# Side-chain swaps in an antibody Fv against ParM

The target is chromosome segregation protein ParM from Enterobacteriaceae.

Target sequence: MNNANMLEDGTEHRLERFSRIQKDALVLLLLCKEKGTAIVPFTRLLGFINSVPDCQVVAESNLRKSLKTLQQNGYVWKYRNKNDLTVSFELTSSGELQATSFRVRRLEAWGQADE

Starting Fv, numbered sequentially along each chain: VH: EVQLVESGGGLVQPGGSLRLSCAASGFTFRFYEMNWVRQAPGKGLEWVGEIQNKAFGYTTHYAESVKGRFTISRDDSKNSLYLQMNSLKTEDTAVYYCARGGDGEPTEGRYIPTGNPWGQGTTVTVSS VL: DIVMTQTPLSLSVTPGQPASISCKSSQSVEDDVGDISLNWVLQKPGQSPQRLIYEASNRASGVPDRFSGSGSGTDFTLKISRVEAEDVGVYYCMQTYAVWTFGQGTKLEIK

The two are predicted to dock like this:
């Protein structure tokens, strides 16, 4: 089995599988939090994820789906700013843990693609 | 389980003041915008106002009918929402509910908050 | 403010028969990420409001599956497939996209 999240007896089923977009969104939220911005507007996150060195542009609809899945599984909080009706996201405690676990690999991937 | 318990209602004369409280439990209060909604006898639901969370500066919005007379505040350390009502009028007579905002709700992994996001209400009667 | 218009305002239903309530908003209640901030609440006689449906079509915890919500854009519907005596009360649609607004309410009675 080439799935790194799998164990021999299916114990891996307790770990959630994450898409590349989900991993990148989590790591980008973590980096923003480290720089003092814990709550990130969707449009800025879309801009950030399309600014990393990667072989594919992330469509708005795919980021929406990925964030919805992360929210539904408790990795991000979703806010609507009632002053301007924009939507923003913040890591939960579980999301921060997962983002930390992905951070090194995702930063390496971004650096390698940025030849 | 989500619980919201309003208190502080009572009988007050026109021009008087009253402060309502709402005690919250069973969810992470500080993440949610909170609302006050009222219902006059025999009438439908009417939104009174809201207060946003800390991330959005605790900004408040009010229905025009109460603007300038009512003030919403919150204390996240006590999981409490407040409504200060001043210059009360007979048309303010209603049952007052606190309600948790629903949109932008965080989902906590496998532990999605359950229960009714509406309180049981507290009655305010403004009468001579 | 976003105006919410419910029809009908009153509904009398034979037990076991379906019921349907329409709600129209004066503008979209969909946010930047496609979530529809349309809710249905039930107020049973002498009780506080209780959440039935959130995000247009999701049943709240503990709500029987005979209740279903649907709709998009500005047109929304609440359906009860088989009305039971415990379903009597006033049904409100409400939007939570902006400052909250409610429909006028639909009173459901058993005939």
């Amino acid at each position: 089995m080439n799935n790194a999240n799998m164990l021999e007896d299916g114990t891996e089923h307790r770990l959630e599988r994450f898409s590349r977009i989900q991993k990148d969104a989590l790591v980008l939220l973590l980096l923003c939090k480290e720089k003092g911005t814990a709550i990130v507007p969707f449009t800025r996150l879309l801009g950030f994820i399309n600014s990393v060195p990667d072989c594919q542009v992330v469509a708005e609809s795919n980021l929406r789906k990925s964030l919805k899945t992360l929210q539904q599984n408790g990795y991000v909080w979703k806010y609507r700013n009632k002053n301007d009706l924009t939507v923003s996201f913040e890591l939960t405690s579980s999301g921060e843990l997962q983002a930390t676990s992905f951070r090194v690999r995702r930063l390496e991937a971004w650096g390698q693609a940025d030849e | 389980e989500v619980q919201l318990v309003e208190s502080g209602g009572g009988l007050v004369q026109p021009g008087g003041s009253l402060r309502l409280s709402c005690a919250a439990s069973g969810f992470t209060f500080r993440f949610y915008e909170m609302n006050w909604v009222r219902q006059a006898p025999g009438k439908g639901l009417e939104w009174v106002g809201e207060i946003q969370n800390k991330a959005f500066g605790y900004t408040t919005h009010y229905a025009e009918s109460v603007k300038g007379r009512f003030t919403i505040s919150r204390d996240d350390s006590k999981n409490s929402l407040y409504l200060q009502m001043n210059s009360l009028k007979t048309e303010d007579t209603a049952v007052y509910y606190c309600a948790r905002g629903g949109d932008g709700e965080p989902t906590e992994g496998r532990y999605i908050p359950t229960g009714n996001p509406w309180g049981q209400g507290t009655t305010v009667t403004v009468s001579s | 403010d976003i105006v919410m218009t419910q029809t009908p305002l009153s509904l009398s239903v034979t037990p076991g028969q379906p019921a349907s309530i329409s709600c129209k908003s004066s503008q979209s209640v969909e946010d930047d990420v496609g979530d529809i901030s349309l809710n249905w609440v039930l107020q049973k006689p002498g009780q506080s409001p209780q959440r039935l449906i959130y995000e247009a079509s999701n049943r709240a915890s503990g709500v029987p599956d005979r209740f279903s919500g649907s709709g998009s854009g500005t047109d929304f519907t609440l359906k009860i497939s088989r009305v039971e005596a415990e379903d009597v009360g006033v049904y409100y649609c409400m939007q939570t996209y902006a400052v909250w607004t409610f429909g006028q309410g639909t009173k459901l009675e058993i005939k």

All structures and binding outcomes here are computed predictions, untested by experiment.

## Heavy Q52Y

In the starting design, our first reference, heavy Q52 in CDR-H2 rests against target K82. Swapping it for tyrosine is predicted to diminish binding. The ring touches target N81 and K82, but heavy E50 loses its salt bridge to that lysine, and heavy E33 and P106 lose packing contacts. The extra bulk probably disturbs the arrangement around the lysine.

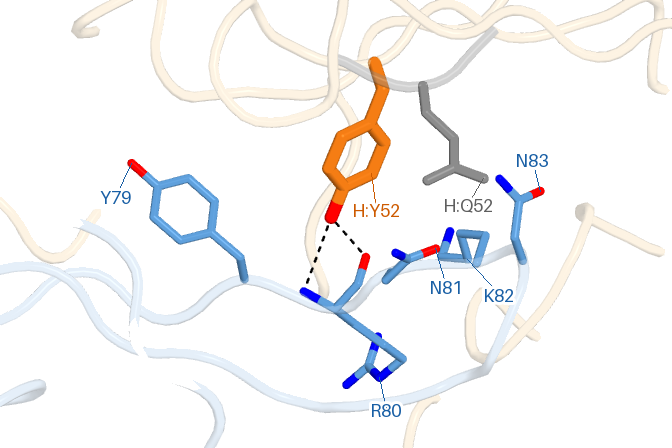
Heavy Q52Y beside target Y79 through N83, with the old side chain gray, the new one orange and target residues blue. In every panel, a dashed line is a polar contact in that particular model; only those that persist from model to model count as bonds in the text.

## Heavy Y32L / light D31Q

Heavy Y32 in CDR-H1 only grazes target W77, while light D31 in CDR-L1 forms salt bridges with target K78 and R80. Replacing both is predicted to be very harmful. The candidate cannot be placed reliably on the target. Losing the negative charge is a plausible cause, but neither swap is tested alone.

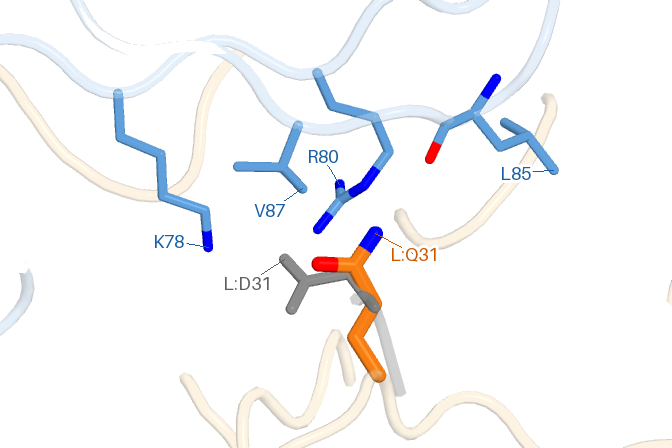
Light D31Q, laid onto the reference pose, near target K78, R80, L85 and V87.

## Light S37F

Light S37 in CDR-L1 hydrogen-bonds to target R80. Phenylalanine here is predicted to diminish binding sharply. No dependable pose emerges, so the explanation is tentative: the ring cannot replace the hydroxyl's bond and may be too large for the space.

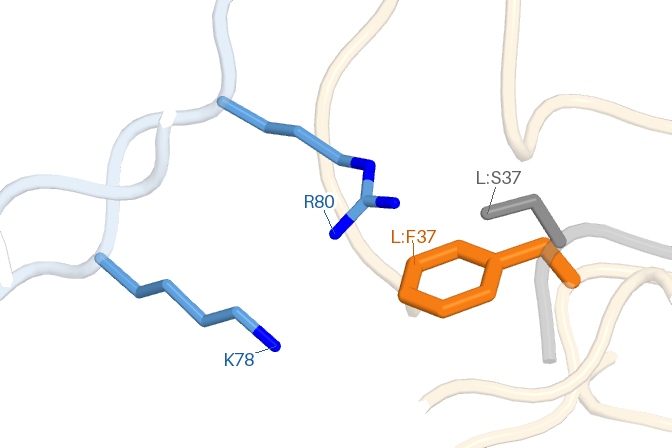
Light S37F with target K78 and R80.

## Heavy G104Y

Heavy G104 in CDR-H3 has no consistent target contact. A tyrosine in its place is predicted to be harmless. It reaches target Q71, but this contact apparently adds little, and the reference stays.

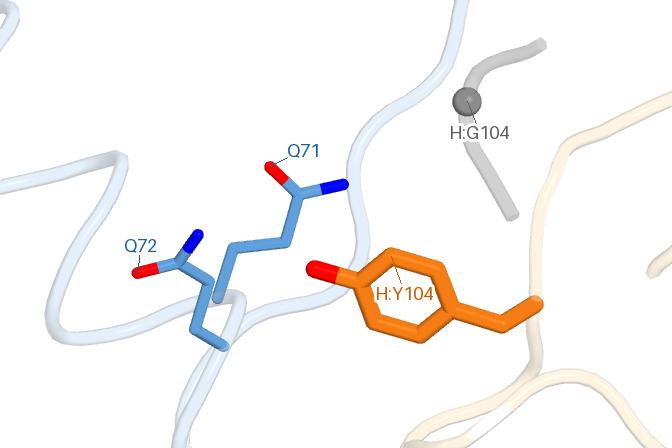
Heavy G104Y near target Q71 and Q72, with the old binder laid onto the new pose.

## Light D32S

Light D32 in CDR-L1 lies against target V87 and bonds through its own backbone to target R64. The swap to serine is predicted to be harmful. Serine only brushes target E60, R64 and V87, and heavy E33 and Q52 lose their packing against target K82. The smaller side chain may seat the loop less firmly.

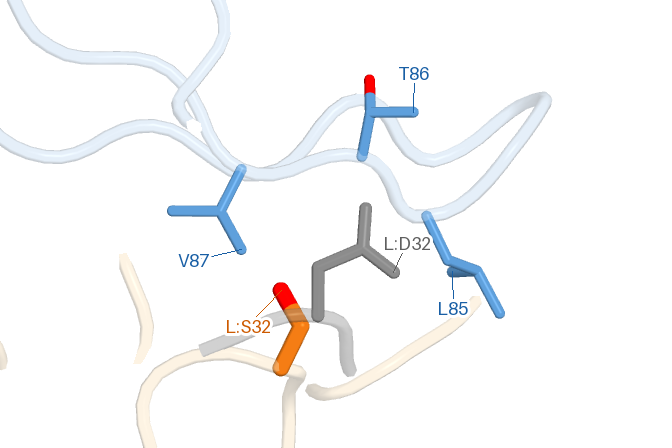
Light D32S beside target L85, T86 and V87.

## Light Y97N

This candidate puts asparagine in place of light Y97, a CDR-L3 residue that leans on target R80 and L85. Predicted binding diminishes. Only faint contacts remain here, and heavy Q52 and light V33 also lose some packing. A short, polar side chain probably makes a poor partner for the target's leucine.

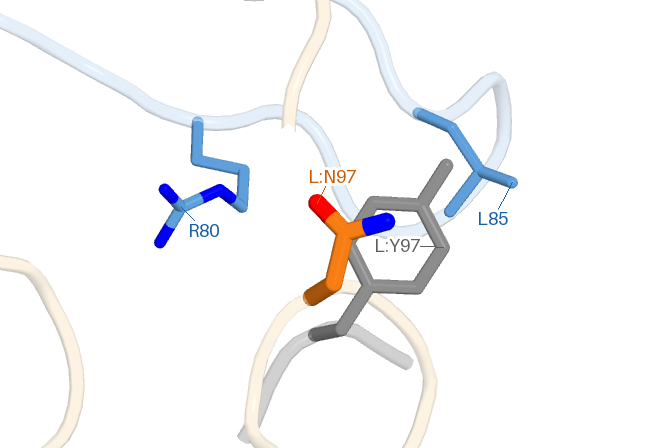
Light Y97N with target R80 and L85.

## Light A98V

Next door, light A98 skims target K82 and L85. Enlarging it to valine is predicted to be harmful. Valine does settle against target L85, but heavy E50 loses its packing with target K82, and heavy H61 its hydrogen bond to target N83. The local gain seems to come at the heavy chain's expense.

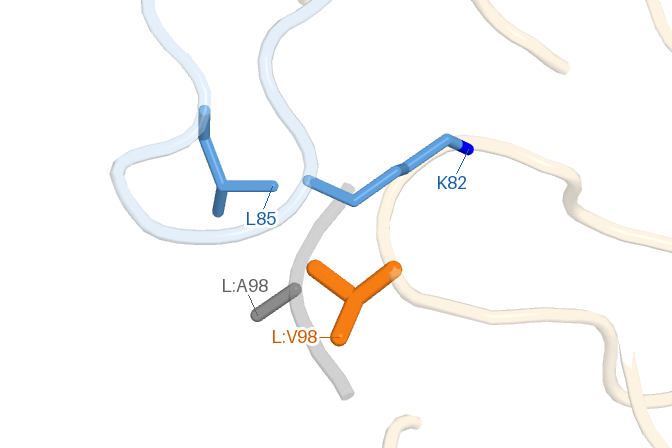
Light A98V near target K82 and L85.

## Heavy T59K

Heavy T59 in CDR-H2 makes glancing contact with target N83. With lysine there, binding is predicted to diminish. The contact stays marginal, while heavy E33 no longer presses against target K82. An added positive charge may be unwelcome near that lysine, though the contacts do not establish this.

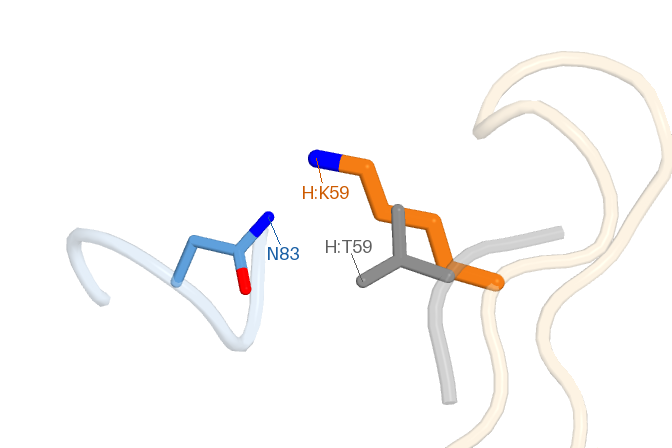
Heavy T59K beside target N83.

## Heavy N53I

Heavy N53, also in CDR-H2, scarcely reaches target Y79. The swap to isoleucine is predicted to boost binding, and this candidate becomes the reference. Isoleucine sits against the tyrosine, its branched hydrocarbon probably suiting the aromatic ring better than a polar amide does.

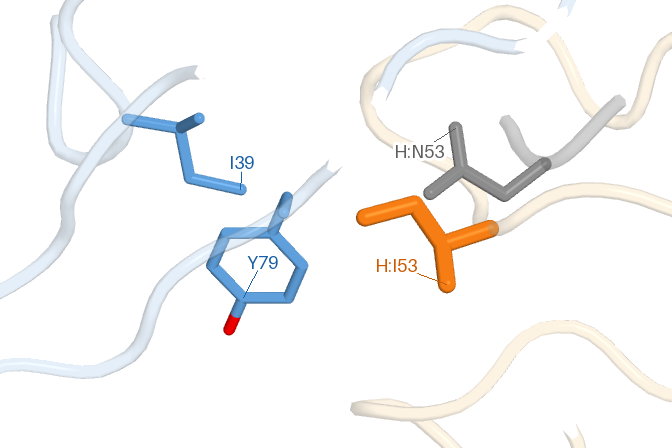
Heavy N53I with target I39 and Y79.

## Light D32Q/T96D

In the reference, both residues hydrogen-bond through their backbones: light D32 to target R64, and light T96 in CDR-L3 to target R80 and K82. Together the swaps are predicted to be helpful, so both join heavy N53I in the reference.

The pose shifts. Light Q32 lies against target F42 and V87 and bonds to the valine's backbone, while light D96 keeps the existing backbone bonds. Target N83 gains a hydrogen bond with heavy T59 and packing from heavy H61. Glutamine's reach may help, as may the new negative charge near basic target residues, but their contributions cannot be separated.

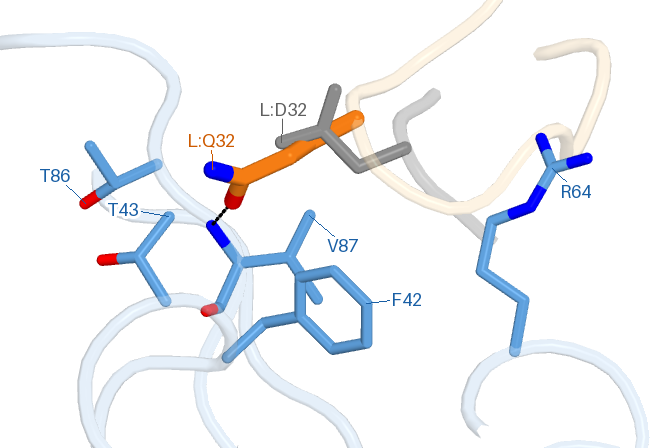
Light D32Q among target F42, T43, R64, T86 and V87.

## Light Y97I

Light Y97, still resting on target R80 and L85, now becomes isoleucine. The swap is predicted to be harmless but brings no gain and is not kept. Contacts here turn faint, and light Q32 loses its packing with target F42, so the contacts do not explain the tolerance. Hydrophobicity may be what asparagine lacked, although the two swaps are made in different references.

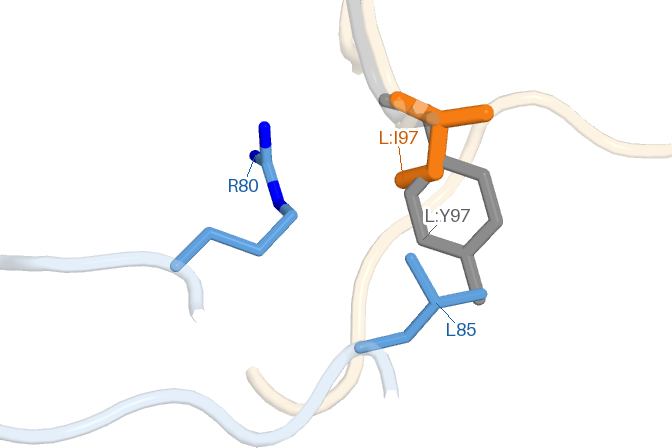
Light Y97I beside target R80 and L85.

## Heavy F31T/F56S

Heavy F31 in CDR-H1 touches target W77, and heavy F56 in CDR-H2 spans target I39, Y79 and N81. Trading both rings for small polar side chains is predicted to diminish binding greatly. Threonine still meets target W77, but serine only grazes target N81, and heavy Q52 and H61 lose contacts with target K82. This suggests that losing heavy F56 is costly, though no candidate isolates it.

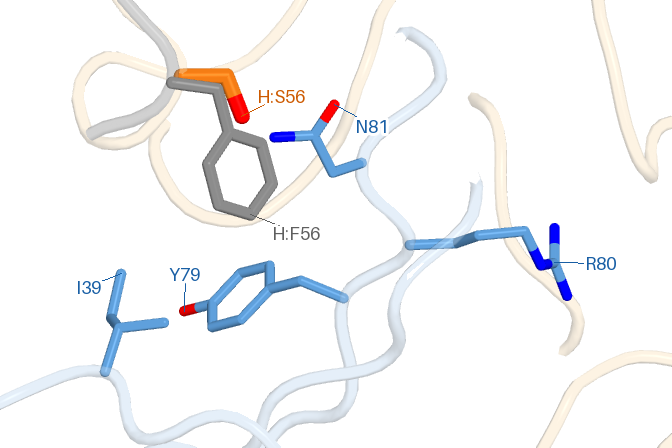
Heavy F56S near target I39, Y79, R80 and N81.

## Heavy Y111H

Heavy Y111 in CDR-H3 has no lasting target contact in the reference. Histidine is predicted to leave binding about the same and is not carried forward. It likewise finds no steady partner, which may explain the indifference. Elsewhere, heavy Q52 gains a bond to target N81 and heavy A55 meets target I39, without evident benefit.

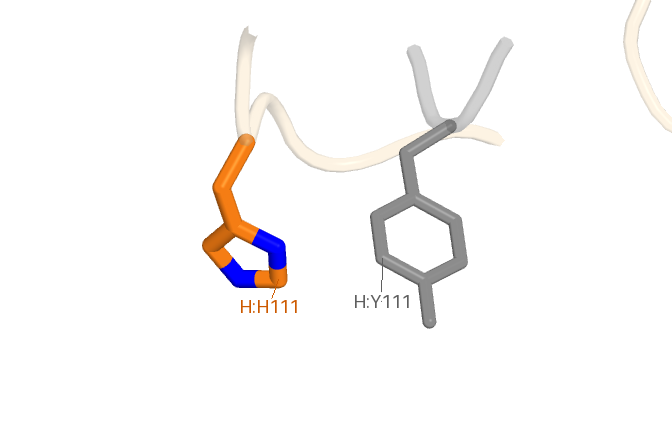
Heavy Y111H, with the old binder laid onto the new pose and no target residue near enough to draw.

## Heavy F31H

This candidate changes only heavy F31, the ring against target W77, to histidine. The swap is predicted to boost binding and enters the reference. Histidine keeps that contact and adds a hydrogen bond to target Y79. Heavy Q52 also bonds to target N81, heavy P106 meets target T92, and heavy R110 pairs backbones with target N73. A ring with polar nitrogens probably suits this spot because it can pack and hydrogen-bond at once.

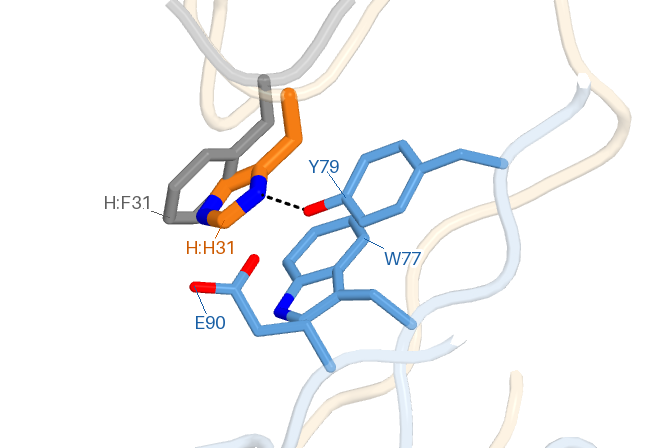
Heavy F31H with target W77, Y79 and E90.

## Heavy F31H/N53I with light D32Q/T96D

The best design overall carries these four swaps and is predicted to bind far better than the start, with a confidently modelled interface.

Final Fv: VH: EVQLVESGGGLVQPGGSLRLSCAASGFTFRHYEMNWVRQAPGKGLEWVGEIQIKAFGYTTHYAESVKGRFTISRDDSKNSLYLQMNSLKTEDTAVYYCARGGDGEPTEGRYIPTGNPWGQGTTVTVSS VL: DIVMTQTPLSLSVTPGQPASISCKSSQSVEDQVGDISLNWVLQKPGQSPQRLIYEASNRASGVPDRFSGSGSGTDFTLKISRVEAEDVGVYYCMQDYAVWTFGQGTKLEIK

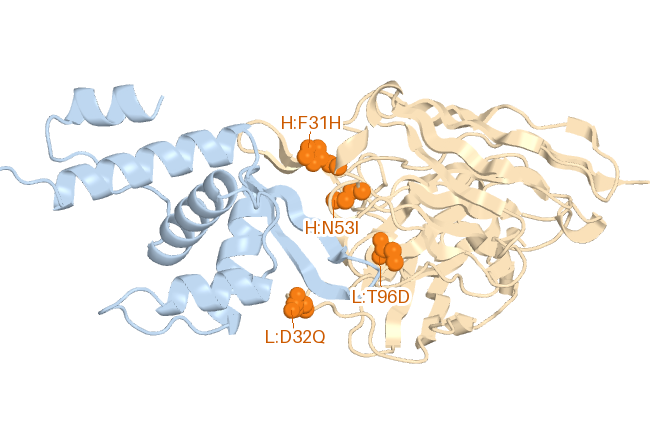
The whole final complex, with the target pale blue, the binder pale orange and side chains that differ from the start as orange spheres.

## What ParM wants from a binder

On the light chain, the predictions favor acids facing the target's basic K68, K78 and R80. Light D31, D35 and E55 supply the salt bridges, though none is tested alone, and small, polar light S37 adds a hydrogen bond. Light Q32, favored together with light D96, joins light V33 against target F42 and V87. Light position 97 accepts tyrosine or isoleucine.

On the heavy chain, they favor rings and hydrophobic side chains around target W77 and Y79: a hydrogen-bonding histidine at 31, isoleucine at 53 and probably phenylalanine at 56. Acidic heavy E33 and E50 and polar heavy Q52, T59 and H61 engage the target's N81 to N83 stretch.

The predictions argue against added bulk at heavy Q52, light S37 or light A98, lysine at heavy 59, and short polar replacements such as light D32S or Y97N. A new contact appears most useful when it leaves the surrounding network intact, especially around target K82.